The target is an ANTAR domain-containing protein from Nocardia: MMTSDETQHIARCVGGDRWVVSWLPGRTLSGQQAVTAMTIAATVSRTEPTEAEWSMLDNMALELGLTAREAVGMVTSEDRDIRQTPRPRRRTLE

The starting antibody Fv, with heavy (HC) and light (LC) chains each numbered sequentially: VH: QITLKESGPTLVKPTQTLTLTCTFSGFSLSTPGVLVSWIRQPPGKALEWLALIDWDDRKENNPSLKSRLTVTKDTSKNQVVLTMTNMDPVDTATYYCARSWNRYLFQYWGQGTLVTVSS VL: DIQMTQSPSSLSTSVGDRVTITCRASQGIDDYLAWYQQKPGKAPKLLIYEASRLQSGVASRFSGSGSGTDFTFTISSLQPEDVATYFCQQDYDDTLTFGQGTKLEIK

Predicted starting complex, target first:
């Protein structure tokens, strides 16, 4: 399981190099894509991205087949859905 | 360059409905992650969060006031509108609109408008 | 609702002094706490978020610490322009609440 101190989103291994991430329900990701998805969530969950960060988000989101705007919209929409049970966040990458 | 400004009546009578408009510039409320809230401050007292509306038209109201509050937006006009029913003298306060990102961290505020509720 | 209690209610001290203000939450809120500065007739300005993170453009003399229920805001060396009221705010649950404020003056 991957977690980060910067977001309440998590990634969970479902076998081999197959992962699911909380802000991408219904998608199975590679380990590299799961790391990228968690990096996106960590970048945008607590603070507004700078212009430089928006540019980096373009590249990261493309790895997932998304635009930066789509990725940010999905992360922040799911963040609001899970806020009612906040818990200590921990950066854990497996 | 991000600005917000509250407008509306400064004096209302008890039982009347208050309508306030937040007009903003330097951002669009269609940008993912962006939210606008209404927050009030009675003279000499703590700030009280009232309501929010986000980029995806999702809304939340303070539960203690939720039956009295309606928040709407007009993205093409860069406006958010608060309606608060059944005003009472205890609702006398400075009303602010504020912009936040994803979390409820209010980085940008309007100047505020004082609304007095009296007979 | 989560109640935020600040202390002291007011404080008068000298330029150059260290200022400490506390905020206590009625339940655990992890690090979901912000500090604001508000000058008379003006809207609040965000200084600290996530209990200890300095907002961009804010002077380094301001700092915050704590987690759970007990939080501290510090001005390491008070400046004349720091005369203001300071508020804490939690964003842990859906209903945001603010502390009652601490009025800071210079003697």
């Amino acid at each position: 399981m991957m977690t980060s101190d910067e977001t309440q989103h998590i990634a969970r291994c479902v076998g081999g190099d197959r992962w699911v991430v909380s802000w991408l329900p219904g998608r199975t990701l590679s380990g590299q894509q799961a790391v990228t998805a968690m990096t996106i969530a960590a970048t945008v969950s607590r603070t507004e991205p700078t212009e430089a960060e928006w540019s980096m988000l373009d590249n990261m989101a493309l790895e997932l087949g998304l635009t930066a705007r789509e990725a940010v919209g999905m992360v922040t929409s799911e963040d609001r859905d899970i806020r009612q049970t906040p818990r200590p966040r921990r950066r854990t990458l497996e | 360059q991000i600005t917000l400004k509250e407008s509306g009546p400064t004096l209302v009578k008890p039982t009347q409905t208050l309508t306030l408009t937040c007009t903003f510039s330097g951002f669009s409320l269609s940008t993912p992650g962006v939210l606008v809230s209404w927050i009030r401050q009675p003279p000499g007292k703590a700030l009280e969060w009232l309501a929010l509306i986000d980029w995806d038209d999702r809304k939340e109201n303070n539960p203690s006031l939720k039956s009295r509050l309606t928040v709407t937006k007009d993205t093409s006009k860069n406006q958010v509108v608060l309606t608060m029913t059944n005003m009472d003298p205890v609702d006398t306060a400075t009303y602010y609109c504020a912009r936040s990102w994803n979390r409820y961290l209010f980085q940008y505020w309007g100047q505020g408008t004082l609304v007095t509720v009296s007979s | 609702d989560i109640q935020m209690t600040q202390s002291p209610s007011s404080l008068s001290t000298s330029v150059g002094d260290r200022v400490t203000i506390t905020c206590r939450a009625s339940q655990g809120i992890d690090d979901y706490l912000a500090w604001y500065q508000q000058k008379p007739g003006k809207a609040p300005k965000l200084l600290i978020y996530e209990a200890s993170r300095l907002q961009s453009g804010v002077a380094s003399r301001f700092s915050g610490s704590g987690s759970g229920t007990d939080f501290t805001f510090t001005i390491s060396s008070l400046q004349p322009e720091d005369v203001a009221t300071y508020f804490c705010q939690q964003d842990y649950d859906d209903t945001l609440t603010f502390g009652q404020g601490t009025k800071l003056e210079i003697k």

All structures and binding outcomes here are computational predictions, and none has been measured.

## Mutant 1

HC Arg99Asn removes a CDR-H3 arginine that forms a salt bridge with target Glu48. Predicted affinity falls sharply, and the model cannot place the antibody reliably. A short, neutral asparagine presumably cannot replace that charge pair.

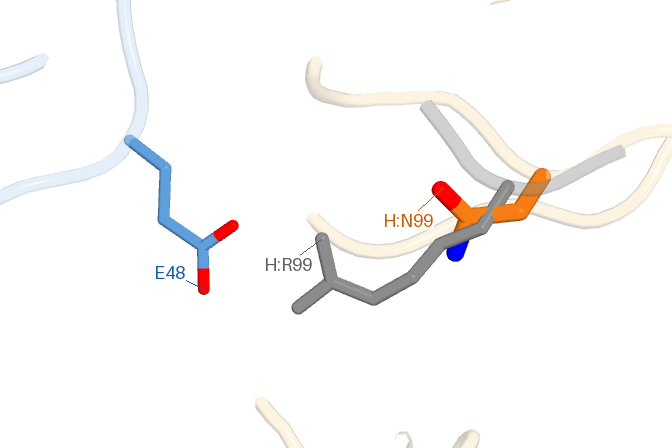
HC Arg99Asn beside target Glu48, with the old side chain gray, the new one orange and the target blue. Here and below, any dashes link polar atoms that lie close in one sampled model; the text follows the consensus of the predictions, so the two can differ.

## Mutant 2

Next is HC Arg58Tyr + HC Arg103Tyr + HC Leu105Phe + LC Arg53Asn. HC Arg58 engages target Ser77, Arg80 and Asp81, HC Arg103 lies near target Arg83 and Arg89, HC Leu105 has no steady partner, and LC Arg53 pairs with target Glu6.

The combination is predicted to diminish binding. Both tyrosines pack against the target, but the Asp81 and Glu6 salt bridges go, as does one from HC Glu60 to target Arg80. Packing seems a poor trade for them.

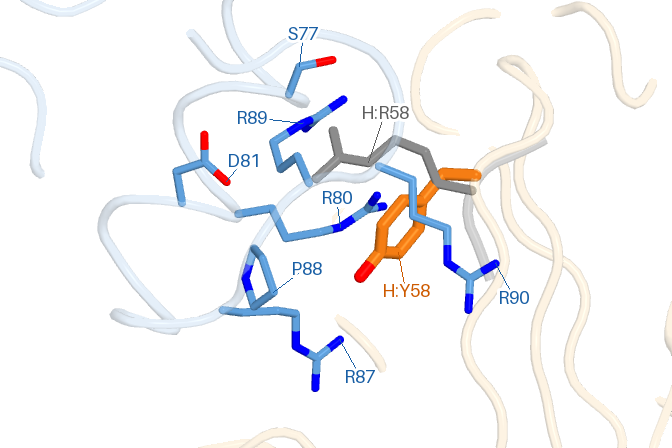
HC Arg58Tyr with target Ser77, Arg80 and Asp81.

## Mutant 3

LC Asp93Ser alters a CDR-L3 residue that grazes target Arg83. Predicted affinity is essentially unchanged, so the starting design remains the incumbent. Serine makes the same marginal contact, suggesting the charge contributes little.

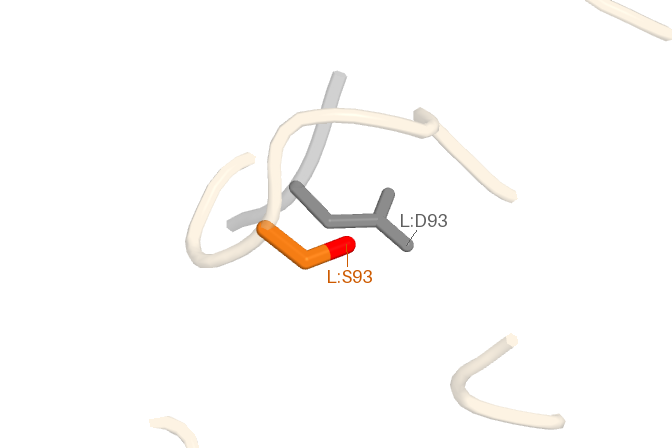
LC Asp93Ser, with no target residue near enough to draw.

## Mutant 4

In HC Leu52Tyr + HC Asp54Trp + HC Asn102Asp + LC Asp30Gln, HC Leu52 and LC Asp30 only skim the target. HC Asp54 pairs with target Arg80, while HC Asn102 hydrogen-bonds to target Asp79 and the Ser45 backbone.

This mutant is much less likely to bind, by the model, and has no dependable pose. Losing a salt bridge and placing an acid beside target Asp79 are both plausible causes.

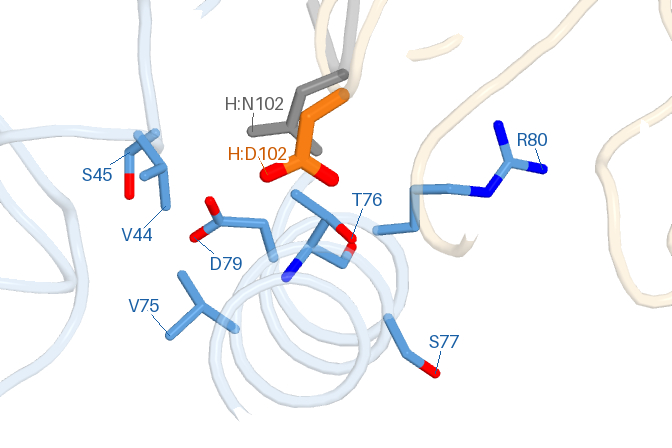
HC Asn102Asp laid onto the incumbent's pose, near target Ser45, Thr76 and Asp79.

## Mutant 5

LC Asp94Thr changes a CDR-L3 residue resting against target Gln84. Predicted affinity rises, and this becomes the incumbent. Threonine packs against target Arg83 instead, where its methyl group may suit the arginine's aliphatic stem.

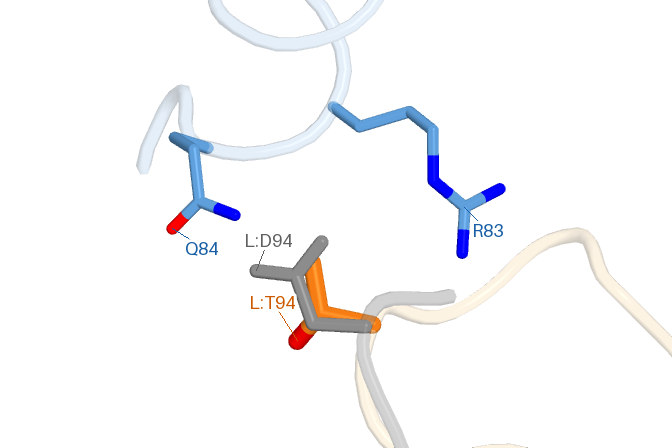
LC Asp94Thr with target Arg83 and Gln84.

## Mutant 6

LC Tyr92Gln replaces a ring that now just brushes target Arg83 and Pro88. Predicted binding holds level, and the mutation is not kept. Glutamine settles against target Pro88, apparently for little gain.

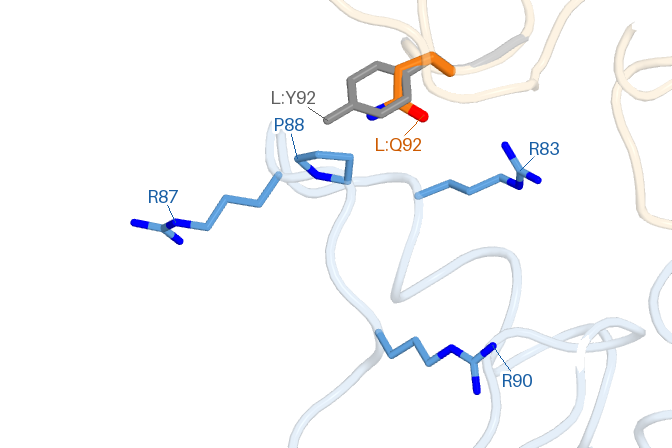
LC Tyr92Gln near target Arg83 and Pro88.

## Mutant 7

Here the set is HC Trp101Tyr + HC Leu105Arg + LC Tyr92Gln. HC Trp101 lies against target Thr47, Glu48, Pro49 and Val72 and hydrogen-bonds to the Val44 and Thr47 backbone. The other two make little or no contact.

Together they are predicted to boost binding, and all three carry forward. HC Tyr101 loses the bond to target Thr47 but adds packing with Val44 and Thr76, while HC Arg105 hydrogen-bonds to the target Arg46 backbone. Since the LC mutation was neutral alone, the gain probably comes from one or both CDR-H3 changes.

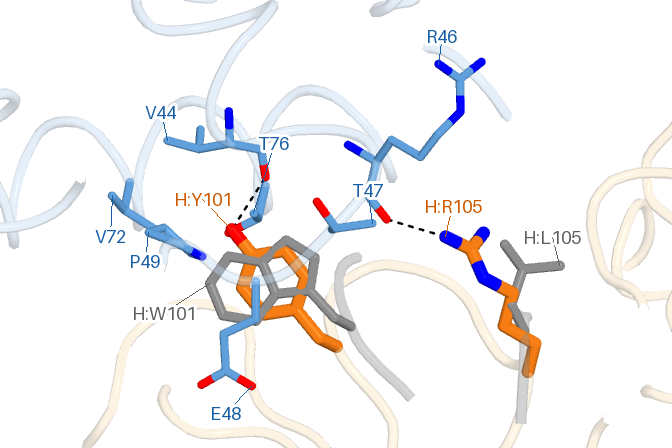
HC Trp101Tyr + HC Leu105Arg with target Val44, Arg46, Pro49, Val72 and Thr76.

## Mutant 8

This mutant carries HC Gly33Phe + HC Asn102Ser + HC Tyr104Lys + LC Tyr49Asn. HC Gly33 grazes target Thr76, HC Asn102 bonds to target Ser45 and Asp79, HC Tyr104 bonds to target Arg80, and framework LC Tyr49 leans on target Arg46.

Predicted affinity falls steeply, and no convincing complex emerges. Crowding by phenylalanine or the loss of polar contacts could be responsible.

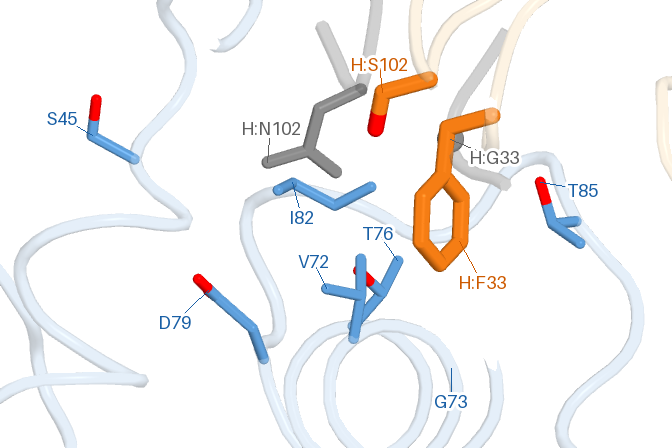
HC Asn102Ser + HC Gly33Phe near target Ser45, Thr76 and Asp79.

## Mutant 9

HC Tyr104Arg replaces the CDR-H3 tyrosine that hydrogen-bonds to target Arg80. By the model, binding is about as likely as before, and the incumbent stays. The arginine loses that bond and approaches the like charge of target Arg83, so the position appears tolerant.

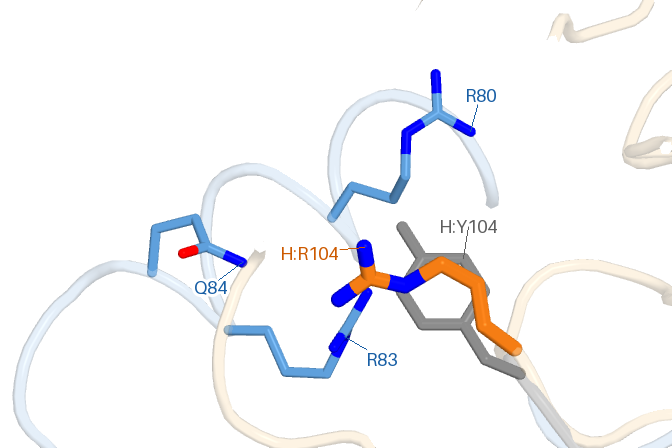
HC Tyr104Arg with target Arg80, Arg83 and Gln84.

## Mutant 10

HC Gly33Ser + HC Arg99Glu + HC Tyr104Phe changes residues that meet target Thr76, Glu48 and Arg80, respectively. The set is predicted to diminish binding severely, leaving the pose uncertain. The likeliest cause is an acid facing target Glu48, consistent with Mutant 1.

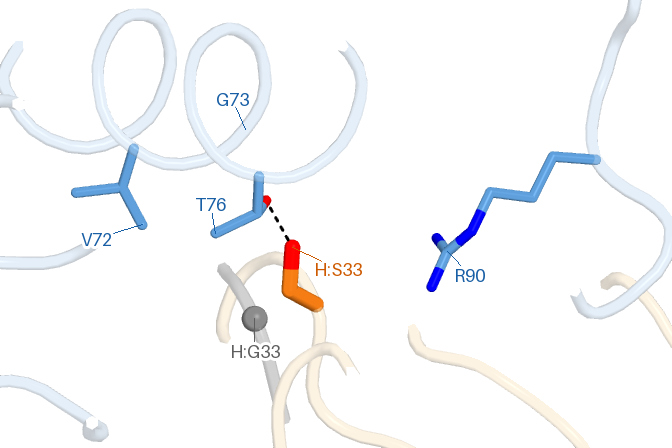
HC Gly33Ser near target Val72, Gly73 and Thr76.

## Mutant 11

HC Arg105Glu reverses the charge of the residue bonded to the target Arg46 backbone. Predicted affinity plunges, with no reliable pose. Glutamate's side chain cannot donate that bond, but leucine was tolerated without it, so the negative charge itself is suspect, perhaps through repulsion from target Glu48.

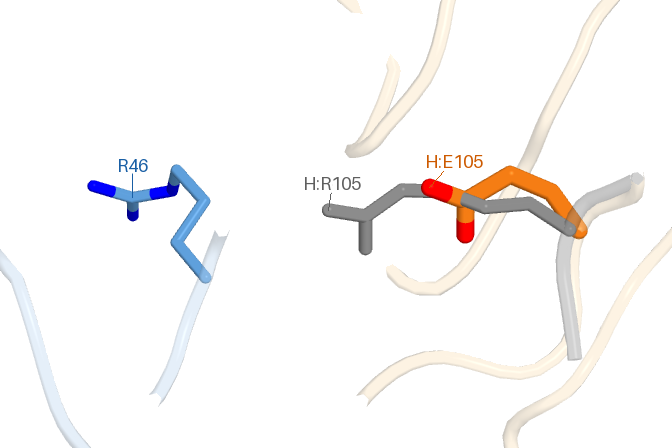
HC Arg105Glu laid onto the incumbent's pose, beside target Arg46.

## Mutant 12

HC Glu60Tyr + HC Arg103Gln + HC Arg105Asp involves, in order, a salt bridge to target Arg80, packing with target Arg83 and the backbone bond to target Arg46. The model finds binding far less likely and settles on no clear pose. Another acid at HC 105 could suffice to explain this, though the other mutations may contribute.

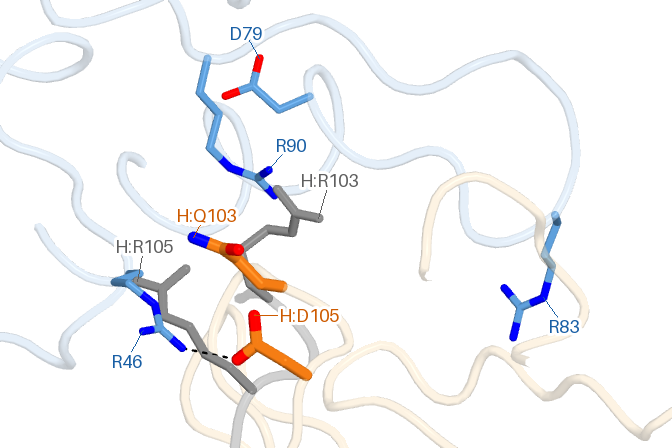
HC Arg103Gln + HC Arg105Asp with target Arg46, Asp79 and Arg83.

## Mutant 13

HC Glu60Gln + HC Arg103Glu + HC Tyr104Asp + LC Asp30Arg redistributes charge. HC Glu60 and Tyr104 engage target Arg80, HC Arg103 lies against target Arg83, and LC Asp30 pairs with target Arg89.

Predicted affinity falls. HC Asp104 forms salt bridges with target Arg80 and Arg83, but HC positions 54 and 60 lose theirs, and LC Arg30 ends up near target Arg87. The new pairs apparently fail to repay the losses.

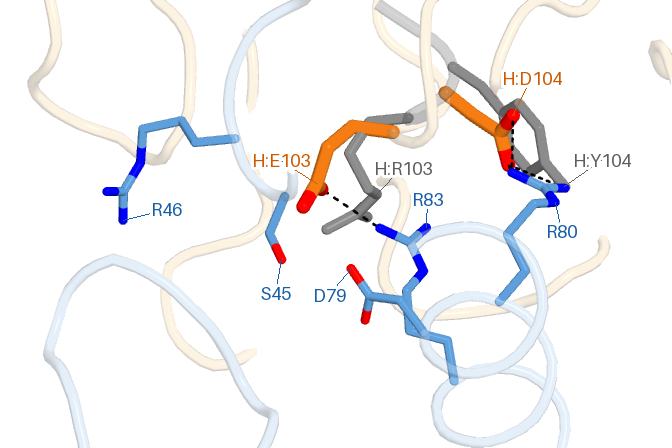
HC Arg103Glu + HC Tyr104Asp with target Arg46, Arg80 and Arg83.

## Mutant 14

LC Tyr32Asp removes a CDR-L1 tyrosine hydrogen-bonded to target Gln8 and Arg89. Predicted affinity hardly moves, so the tyrosine stays. The aspartate pairs with target Arg83, and HC Arg103 with target Asp79, in what looks like an even exchange.

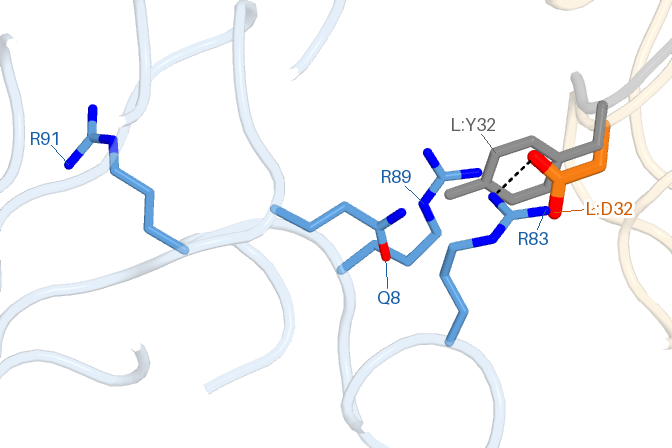
LC Tyr32Asp with target Gln8, Arg83 and Arg89.

## Mutant 15

HC Tyr101Trp + HC Arg105Ala + LC Arg53Glu changes the ring lying against target Val44 and Thr76, along with two residues contacting target Arg46. This mutant is less likely to bind, by the model. LC Glu53 gains a salt bridge to target Arg46, but alanine loses the backbone bond and tryptophan lacks tyrosine's extra packing. That fits the reading of Mutant 7, without separating the two HC positions.

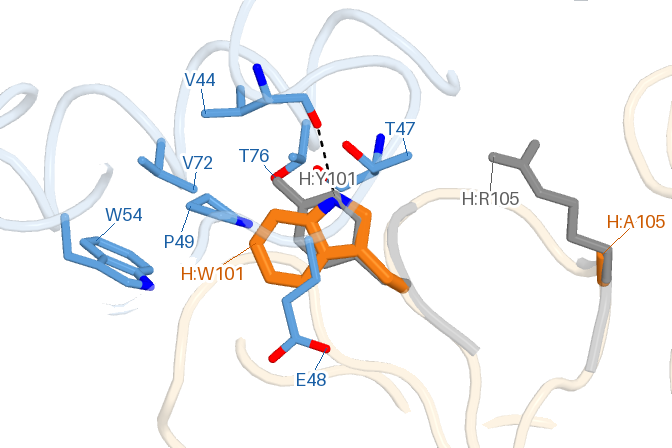
HC Tyr101Trp + HC Arg105Ala with target Val44, Pro49, Val72 and Thr76.

## Mutant 16

Now comes HC Val34Ile + HC Tyr104Arg + LC Asp91Tyr + LC Asp93Ser. HC Val34 brushes target Glu48, HC Tyr104 bonds to target Arg80, and neither LC aspartate has a steady partner.

Predicted affinity rises, and all four join the incumbent. The new side chains make little contact, and HC Arg104 even sits near the like-charged target Arg80. Elsewhere, HC Arg103 gains a salt bridge to target Asp79, and LC Tyr32 packs against target Arg83. The benefit may be indirect, but that bridge also appeared in the neutral Mutant 14, so the contacts do not fully explain it.

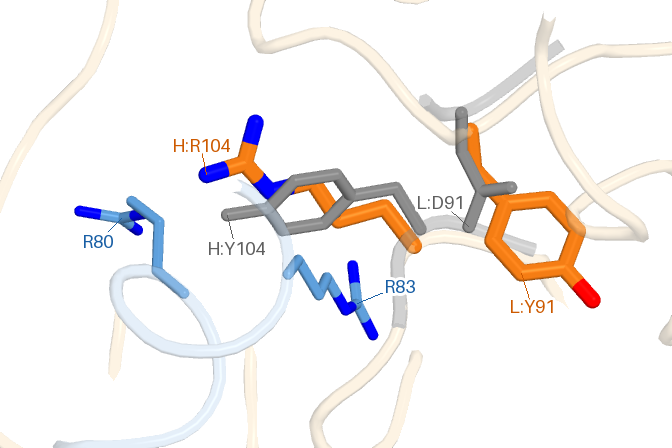
HC Tyr104Arg + LC Asp91Tyr with target Arg80 and Arg83.

## Mutant 17

HC Tyr101His + HC Arg103Leu + LC Tyr49Gln + LC Glu50Tyr alters the ring against target Val44, the salt bridge to target Asp79, and both packing and a salt bridge at target Arg46. Predicted binding is greatly diminished, with no trustworthy pose. Disturbing several anchors together probably accounts for it.

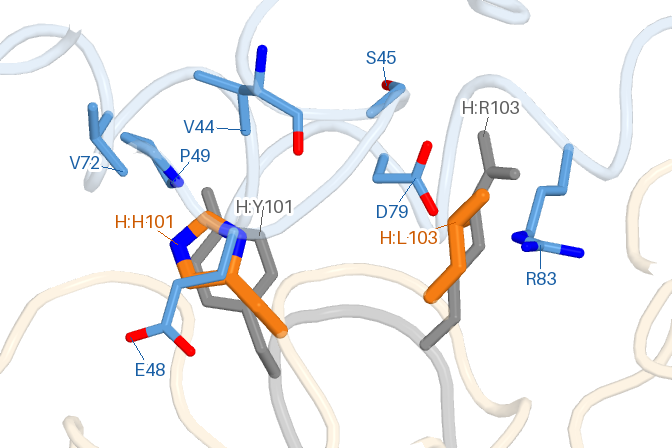
HC Tyr101His + HC Arg103Leu with target Val44, Glu48, Asp79 and Arg83.

## What the predictions favor

The best design is Mutant 16, with predicted affinity far above the start. It carries HC Val34Ile + Trp101Tyr + Tyr104Arg + Leu105Arg and LC Asp91Tyr + Tyr92Gln + Asp93Ser + Asp94Thr.

Its sequence: VH: QITLKESGPTLVKPTQTLTLTCTFSGFSLSTPGILVSWIRQPPGKALEWLALIDWDDRKENNPSLKSRLTVTKDTSKNQVVLTMTNMDPVDTATYYCARSYNRRRFQYWGQGTLVTVSS VL: DIQMTQSPSSLSTSVGDRVTITCRASQGIDDYLAWYQQKPGKAPKLLIYEASRLQSGVASRFSGSGSGTDFTFTISSLQPEDVATYFCQQYQSTTLTFGQGTKLEIK

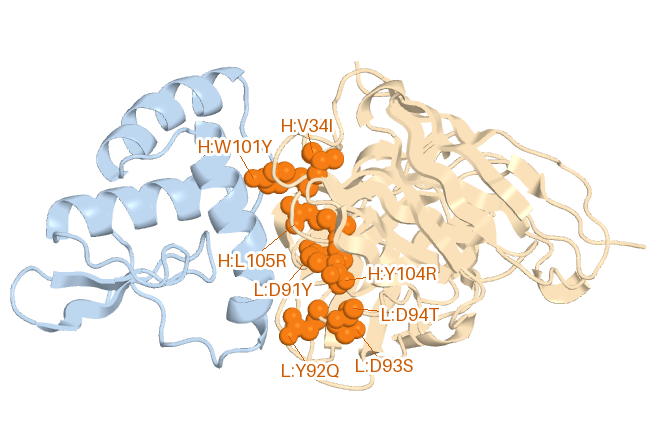
The final complex, with the target pale blue, the binder pale orange and mutated side chains as orange spheres.

The predictions favor an interface centered on CDR-H3. Single mutations best support arginine at HC 99, facing target Glu48, and avoiding an acid at HC 105, where arginine reaches the target Arg46 backbone. Combined mutations suggest tyrosine at HC 101 for the target's Val44, Pro49 and Val72 patch, a neutral amide at HC 102, and arginine at HC 103 for target Asp79.

Around that core, the favored design keeps HC Glu60 and LC Glu50 opposite target Arg80 and Arg46, with LC Tyr49 supplying packing and threonine preferred to aspartate at LC 94. HC 104 and LC 32, 92 and 93 tolerate the single substitutions tried. Above all, the predictions discourage trading established salt bridges for bulk, or adding acids simply because the target is rich in arginine: each charge has to suit its local partner.